# Shaping a nanobody against the flagellar chaperone FliS

The surface this nanobody covers is built from helices, with hydrophobic side chains lying among charged and polar ones. It belongs to FliS, a flagellar secretion chaperone from Desulfitobacteriaceae. Every structure and binding outcome here comes from computation, not experiment.

Target sequence: MIAKQYKEAYLESTVFTSSPEKLTLLLYSHLVILIRQAQAGLEEKDLKKSHINIIKAKKLIINFENTLDQTYKIAADLLAMYEYMYRRLTEANLKKDWDILEEILSHARVLRDTWALAAKISKGQNNQLGS

Starting nanobody: QVQLQESGGGLVQAGGSLRLSCAASGRTYGLFAMGWFRQAPGKEREFVAAVNLLSGNTYYADSVKGRFTISRDNAKNTVFLQMNSLKPEDTAVYYCAGTDNFLVPHLGGGFDYWGKGTQVTVSS

Predicted starting complex, target first:
Amino acid sequence: MIAKQYKEAYLESTVFTSSPEKLTLLLYSHLVILIRQAQAGLEEKDLKKSHINIIKAKKLIINFENTLDQTYKIAADLLAMYEYMYRRLTEANLKKDWDILEEILSHARVLRDTWALAAKISKGQNNQLGS
Amino acid sequence: QVQLQESGGGLVQAGGSLRLSCAASGRTYGLFAMGWFRQAPGKEREFVAAVNLLSGNTYYADSVKGRFTISRDNAKNTVFLQMNSLKPEDTAVYYCAGTDNFLVPHLGGGFDYWGKGTQVTVSS
Repeated sequence: MIAKQYKEAYLESTVFTSSPEKLTLLLYSHLVILIRQAQAGLEEKDLKKSHINIIKAKKLIINFENTLDQTYKIAADLLAMYEYMYRRLTEANLKKDWDILEEILSHARVLRDTWALAAKISKGQNNQLGS
Repeated sequence: QVQLQESGGGLVQAGGSLRLSCAASGRTYGLFAMGWFRQAPGKEREFVAAVNLLSGNTYYADSVKGRFTISRDNAKNTVFLQMNSLKPEDTAVYYCAGTDNFLVPHLGGGFDYWGKGTQVTVSS
């Protein structure tokens, strides 16, 4: 029952707002790029490049937080992840820590891939779900 | 490299209680959900319960709701499954699982790390 409600709420949020769904996936992909570019800055010993891309990533995360519909239980889980990523990015910037960026990059990739999978499910893969 | 170790399995009478533990070790910074799955002989592995390690939100399969409680000890990267009012149908190997994908525990393949399992047997 809980899993069914969770699935239904997730699908409803993605099916009825095609613009937010496609935009959200694009922005997650952009987040991945920004974090990778921050790592590239550190690898190149270009601290300005690393800093700028971390700041852009943090601003993008704030936008994700501001656009959540917090009436859904899944939104609380997403907000907690966004807040964690924001704090870790701040720490990575202060310490110039490549490994923290790698951690946050992995989380950003999970968000992107999970959202892409949810979008595929919402478009009706009926033979695998509808029996 | 996350390693998950279950403990607390065993034999218990119907109506009884059992508490499973799962300790996570290794590179645990990549975990943001942990949970329990079970597999009875001749059946597919099924979701039992999960907890989001950042939000604290818990999720349960319908078959165990109200009888099982998942919890965690944040300080020790340990997750517990308190199983009450056990039935013979709860007999299975119980697996601890962890993932960096907390959103949909039923999407299949959503959990990345698995323990070796612990046997729970509920006698009539």

Residues are numbered sequentially along each chain, not by an antibody scheme. Of the nanobody's three binding loops, CDR1 starts against target Met81 and His107, CDR2 hydrogen-bonds to target Lys73 and Asp77, and CDR3 covers a patch including target Ile74, Leu78 and Thr114. Each step alters the best design so far, and only improvements carry forward.

## Aspartate in place of Tyr59

What does an acid do at this CDR2 position?

Predicted binding is reduced. Tyr59 rests against target Lys73 and hydrogen-bonds to target Asp77, whereas the variant has no reliable pose. Aspartate probably lacks the ring's reach and may repel Asp77.

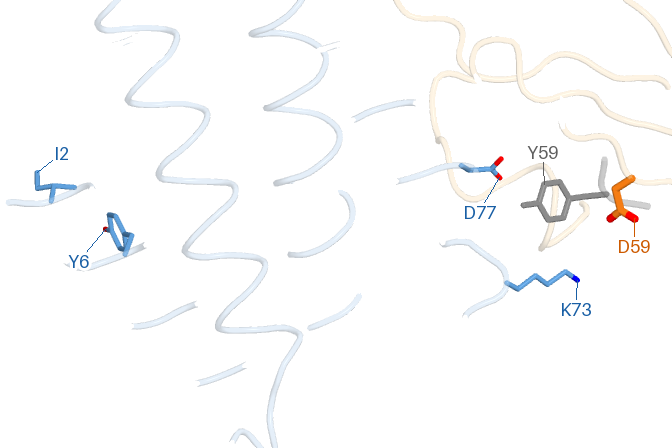
Aspartate in place of Tyr59 near target Lys73 and Asp77, with the old side chain gray, the new one orange and target residues blue. Each close-up shows one of several predicted models, with close polar atoms joined by dashes; the description keeps to bonds found in a majority of the models.

## Leucine in place of Tyr29, alanine in place of Phe32

How does CDR1 fare without these two rings?

The calculation disfavors the pair and cannot place the variant confidently. Tyr29 has no steady contact, but Phe32 lies against target Met81 and His107, so losing that packing is the likelier cause.

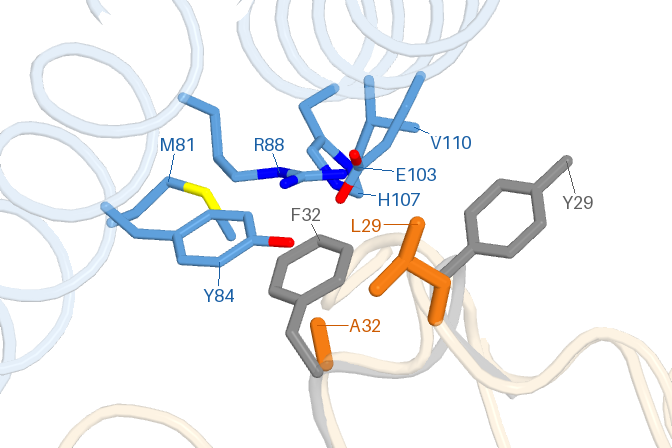
Leucine in place of Tyr29 and alanine in place of Phe32, overlaid on the earlier pose, with target Met81, Tyr84 and His107.

## Glutamine in place of Asp100

What follows when CDR3 gives up a negative charge?

Predicted binding is improved, and Gln100 is kept. The aspartate has no steady partner, while glutamine grazes target His107 in a shifted pose. So light a contact does not explain the gain by itself.

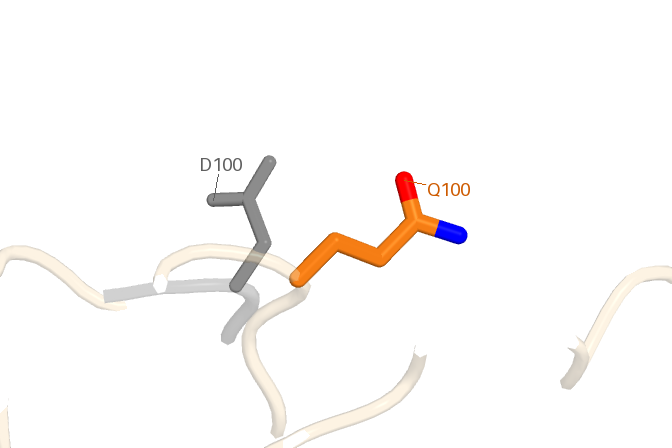
Glutamine in place of Asp100, with the old binder overlaid on the new pose and no target residue near enough to draw.

## Arginine in place of Asn52

Does a positive charge suit a position beside a target acid?

The swap is predicted to be severely damaging. Asn52 sits against target Asp77, and with arginine no dependable pose emerges. Despite the complementary charge, the long side chain may crowd the hydrogen bonds CDR2 makes there.

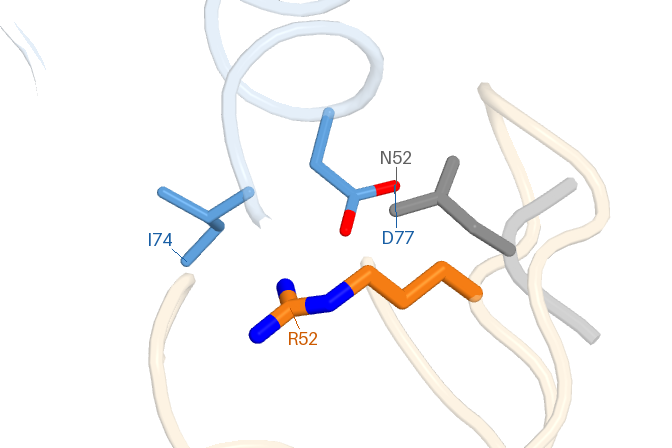
Arginine in place of Asn52, with target Ile74 and Asp77.

## Arginine in place of Tyr29, serine in place of Asn101

What comes of adding charge to CDR1 while trimming CDR3?

Predicted binding is essentially unchanged, so neither swap is kept. The pose shifts, and position 29 trades packing against target Glu103 for a place near the like-charged target Arg88. Serine, like asparagine, only brushes target Val110.

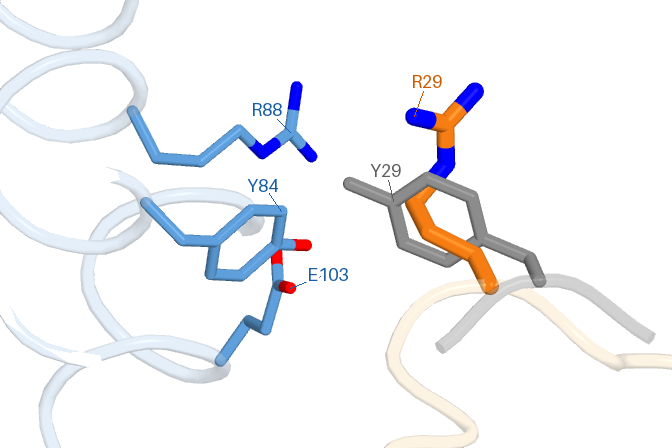
Arginine in place of Tyr29, with target Tyr84, Arg88 and Glu103.

## Glutamine in place of Tyr59, valine in place of Leu107

How do smaller side chains serve at these positions?

They are predicted to destabilize the complex greatly, leaving no trustworthy pose. Binder Tyr59 engages target Lys73 and Asp77, and binder Leu107 leans on target Ile74. Either loss could matter, though the first step also suggests that the tyrosine is valuable.

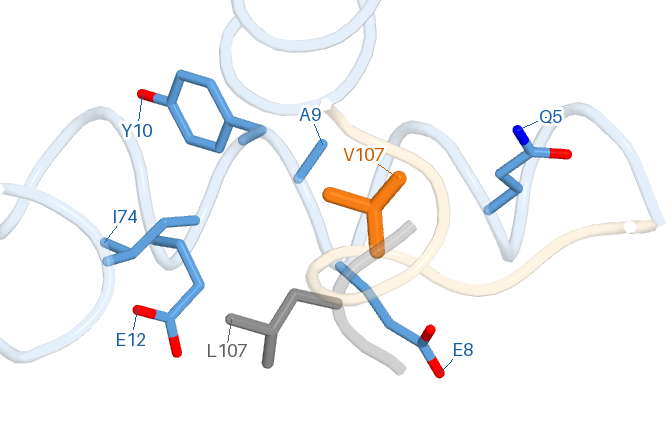
Valine in place of Leu107, overlaid on the earlier pose, with target Ala9, Tyr10 and Ile74.

## Serine in place of Asn101, tyrosine in place of Phe111

What do two new hydroxyl groups do for CDR3?

The calculation favors the pair, and both carry forward. In a shifted pose, Ser101 settles against target Val110, which asparagine only skims, and binder Phe102 gains target Ile74 and Asp77. Neither ring at binder position 111 has a steady contact. Serine may let the loop sit closer, but neither swap is tested alone.

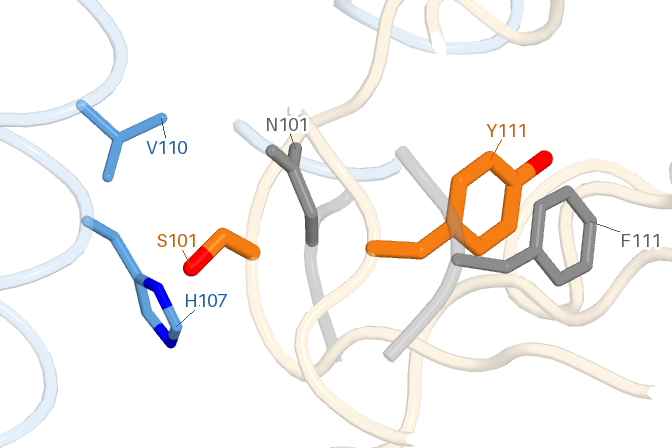
Serine in place of Asn101 and tyrosine in place of Phe111, with target His107 and Val110.

## Proline in place of Phe102

Can a small, rigid ring stand in for an aromatic one?

Here predicted binding is reduced. Phenylalanine spans target Ile74, Asp77, Leu78 and Leu111, while proline meets only target Met81. Binder Leu103 gains target Thr114, but binder Ser101 loses target Val110. In this setting, proline seems to cover too little hydrophobic surface.

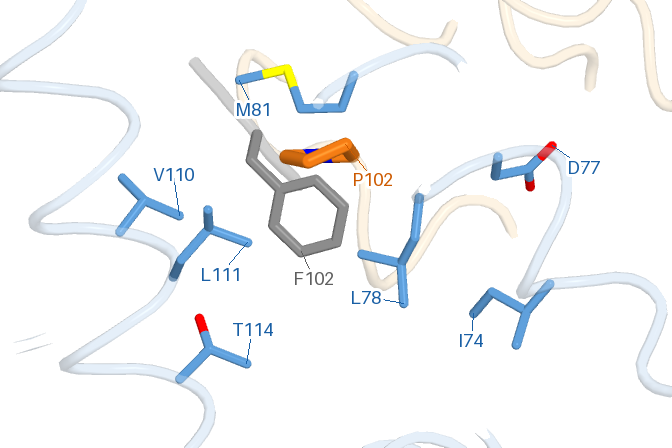
Proline in place of Phe102, with target Ile74, Asp77, Leu78, Met81 and Leu111.

## Phenylalanine in place of Tyr29, tyrosine in place of Phe32

Does it matter which CDR1 ring carries the hydroxyl?

The exchange is predicted to be damaging. Position 29 loses its faint contact with target Tyr84 and Arg88. Tyr32 keeps target Met81 and His107, even hydrogen-bonding to the latter, but leaves Tyr84, and binder Ser101 slips off target Val110. The new bond apparently does not repay the lost packing.

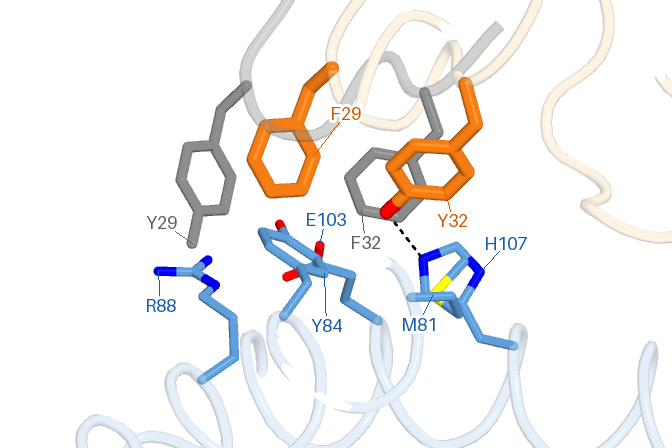
Phenylalanine in place of Tyr29 and tyrosine in place of Phe32, with target Met81, Tyr84, Arg88 and His107.

## Leucine in place of Gly30, isoleucine in place of Phe32

How do branched hydrophobic side chains fare in CDR1?

Together they are predicted to stabilize the complex, and both are kept. Leu30 grazes target Ser106, where glycine has no steady contact. Ile32 holds target Met81 and His107, while target Tyr84 passes to binder Leu54. The pose shifts, and binder Gln100 hydrogen-bonds to target Ser106 and His107. These gains may outweigh binder Ser101 and Phe102 losing target Val110 and Ile74, respectively.

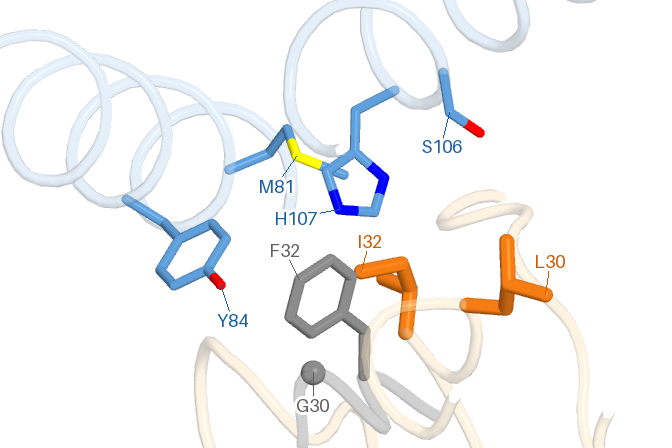
Leucine in place of Gly30 and isoleucine in place of Phe32, with target Met81, Tyr84, Ser106 and His107.

## Arginine in place of Ile32, phenylalanine in place of Leu54

What happens with larger side chains around target Met81?

Predicted binding is sharply reduced, and the pose becomes uncertain. Ile32 and Leu54 both press on that methionine, with Leu54 also covering target Ala80 and Tyr84. Charge, bulk or both may disturb this largely nonpolar fit.

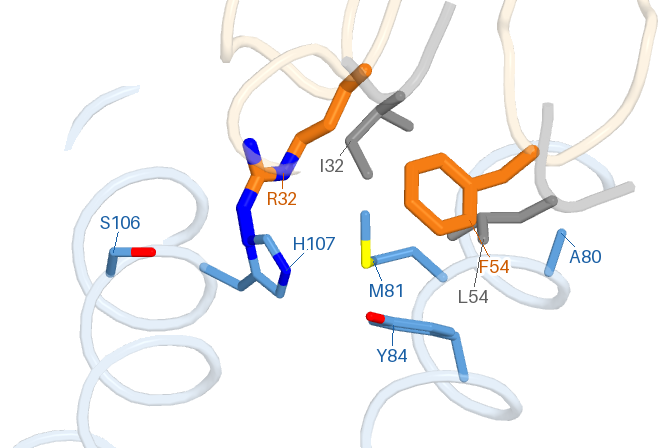
Arginine in place of Ile32 and phenylalanine in place of Leu54, with target Ala80, Met81, Tyr84 and His107.

## Isoleucine in place of Ser55, tryptophan in place of Gly110

What if two small residues become large and hydrophobic?

The calculation strongly disfavors this and finds no convincing pose. Ser55 hydrogen-bonds to target Asp77, which an isoleucine side chain cannot do. Binder Gly110 has no steady contact, but tryptophan there might distort CDR3.

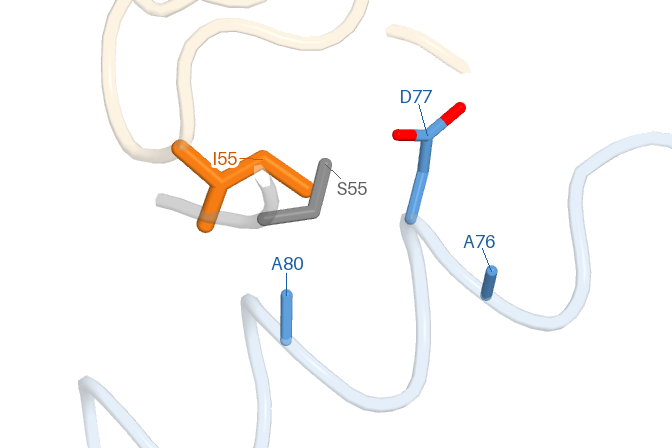
Isoleucine in place of Ser55, with target Ala76, Asp77 and Ala80.

## Phenylalanine in place of Leu54, tyrosine in place of Leu103

Can aromatic rings do the work of these leucines?

The pair is predicted to be highly damaging. Phe54 retains target Ala80, Met81 and Tyr84, but Tyr103 gives up target Thr114 and merely brushes target Ile74 and Asp77. Binder Ile32 leaves target His107, and binder Gln100 loses its hydrogen bonds. The contacts point toward Tyr103, without clearing Phe54.

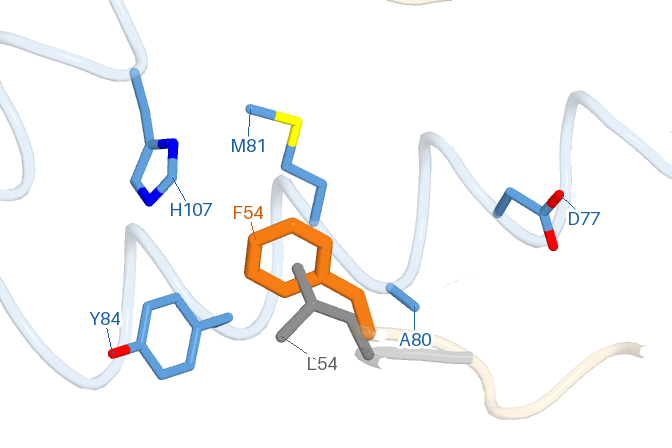
Phenylalanine in place of Leu54, with target Ala80, Met81 and Tyr84.

## Arginine in place of Tyr29, proline in place of Phe102

How do two earlier swaps behave together in the best design so far?

Predicted binding is improved, and both carry forward. The pose shifts, and proline lies against target Asp77, Leu78 and Met81, where phenylalanine meets target Leu78 and Leu111. Arg29 keeps tyrosine's contact with target Glu103, hydrogen-bonds to target Tyr84 and rests on target Arg88 despite their like charges.

A backbone hydrogen bond to target His107 passes from binder position 29 to Gln100, replacing the glutamine's earlier bond there. Binder Ser101 regains target Val110, and binder Leu103 reaches target Phe16. Since proline alone was disfavored earlier, its effect probably depends on the surrounding residues.

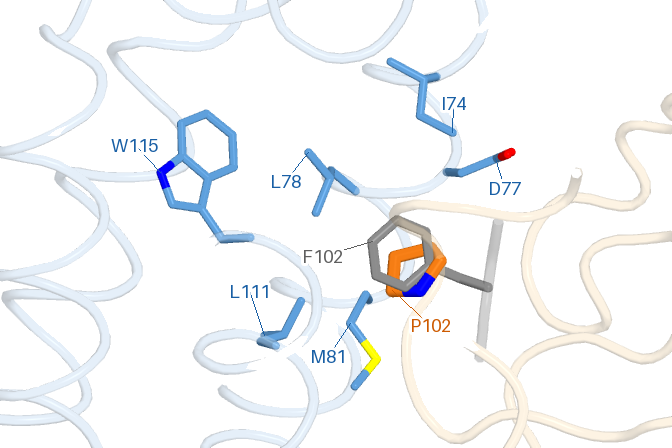
Proline in place of Phe102, with target Asp77, Leu78, Met81 and Leu111.

## Glutamate in place of Gln100, asparagine in place of Ser101

What does returning an acid and an asparagine to CDR3 do?

It is predicted to destabilize the complex. Glu100 keeps the hydrogen bond to target Ser106 but loses target His107 and Val110. Asn101 retains serine's contacts with target Val110 and Thr114, but not Leu111. Binder Pro102 and Leu103 also lose packing, suggesting a loop that sits less snugly.

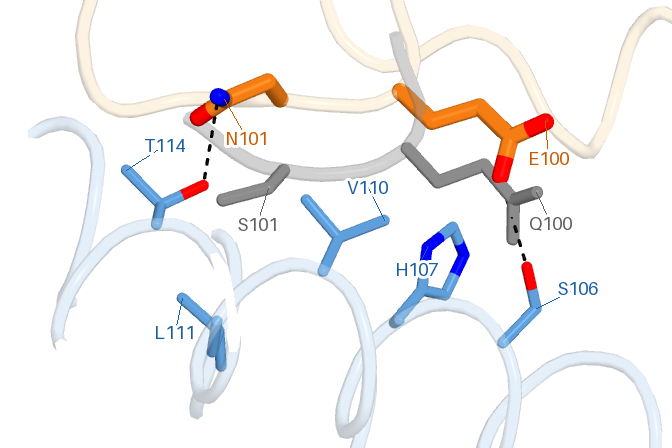
Glutamate in place of Gln100 and asparagine in place of Ser101, with target Ser106, His107, Val110 and Thr114.

## Arginine in place of Ile32, serine in place of Leu54

How does arginine fare with a small, polar partner?

Predicted binding is greatly reduced. Arg32 still meets target Met81 and His107, but Ser54 loses target Met81 and Tyr84 and scarcely reaches Ala80. Binder Tyr59 also stops packing against target Asp77. Lost hydrophobic cover is a plausible cause, though arginine may contribute.

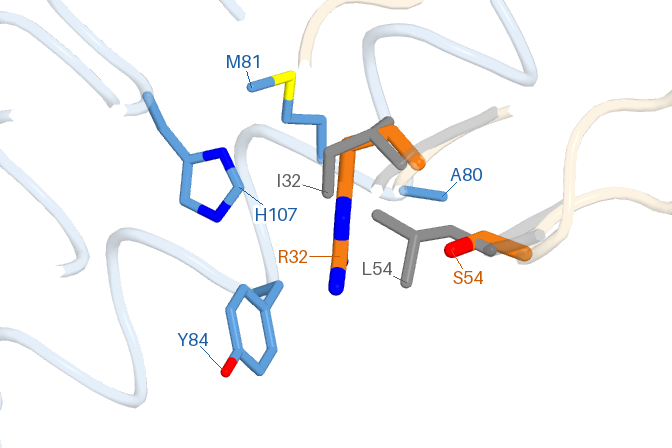
Arginine in place of Ile32 and serine in place of Leu54, with target Ala80, Met81, Tyr84 and His107.

## Leucine in place of Val104

What difference does one more carbon make?

The swap is predicted to be advantageous and is kept. Valine touches target Thr114, whereas leucine reaches target Leu117 and Ala118, a helical turn farther along. That hydrophobic contact appears to outweigh packing lost by binder Tyr59, Leu103 and His106 against target Asp77, Phe16 and Ala9, respectively.

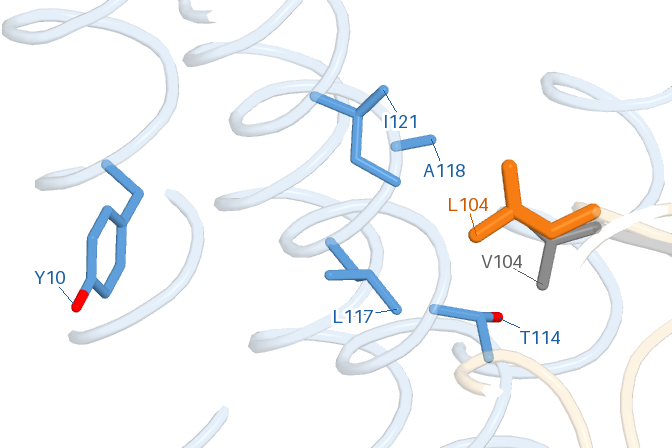
Leucine in place of Val104, with target Thr114, Leu117, Ala118 and Ile121.

## What does FliS want from a binder?

The best design overall carries Arg29, Leu30, Ile32, Gln100, Ser101, Pro102, Leu104 and Tyr111. Its predicted binding is greatly improved over the start, and its interface is modelled with confidence.

Final nanobody: QVQLQESGGGLVQAGGSLRLSCAASGRTRLLIAMGWFRQAPGKEREFVAAVNLLSGNTYYADSVKGRFTISRDNAKNTVFLQMNSLKPEDTAVYYCAGTQSPLLPHLGGGYDYWGKGTQVTVSS

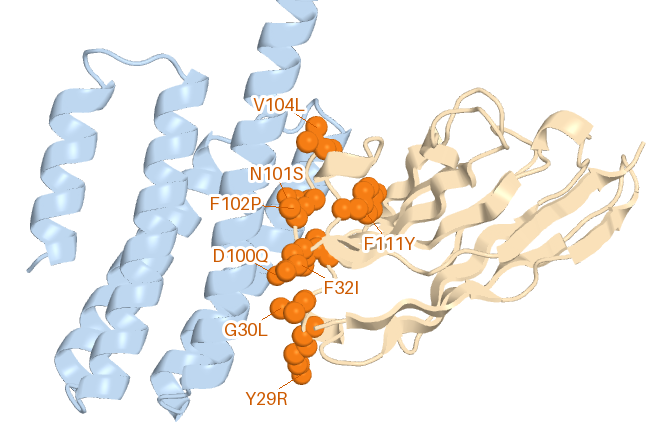
The final complex, with the target pale blue, the binder pale orange and side chains that differ from the start as orange spheres.

Around target Lys73 and Asp77, the predictions favor CDR2's neutral polar residues: Asn52, Ser55, Asn57, Tyr59 and the backbone of Thr58. Over target Met81, they favor the medium-sized hydrophobic side chains of binder Ile32 and Leu54.

In CDR3, they favor uncharged hydrogen bonding, from Gln100 to target Ser106 and His107 and from Ser101 to target Thr114. Aliphatic packing follows, with binder Leu103 against target Leu78, Leu111 and Trp115, and binder Leu104 against target Leu117 and Ala118. Binder Arg29 and Pro102 are favored only as a pair in the remodelled loops.

The calculations argue against arginine at binder position 52 and aspartate at 59. They also disfavor designs with arginine at 32, phenylalanine or serine at 54, isoleucine at 55, glutamate at 100 or tyrosine at 103, although each of these appears only alongside another swap.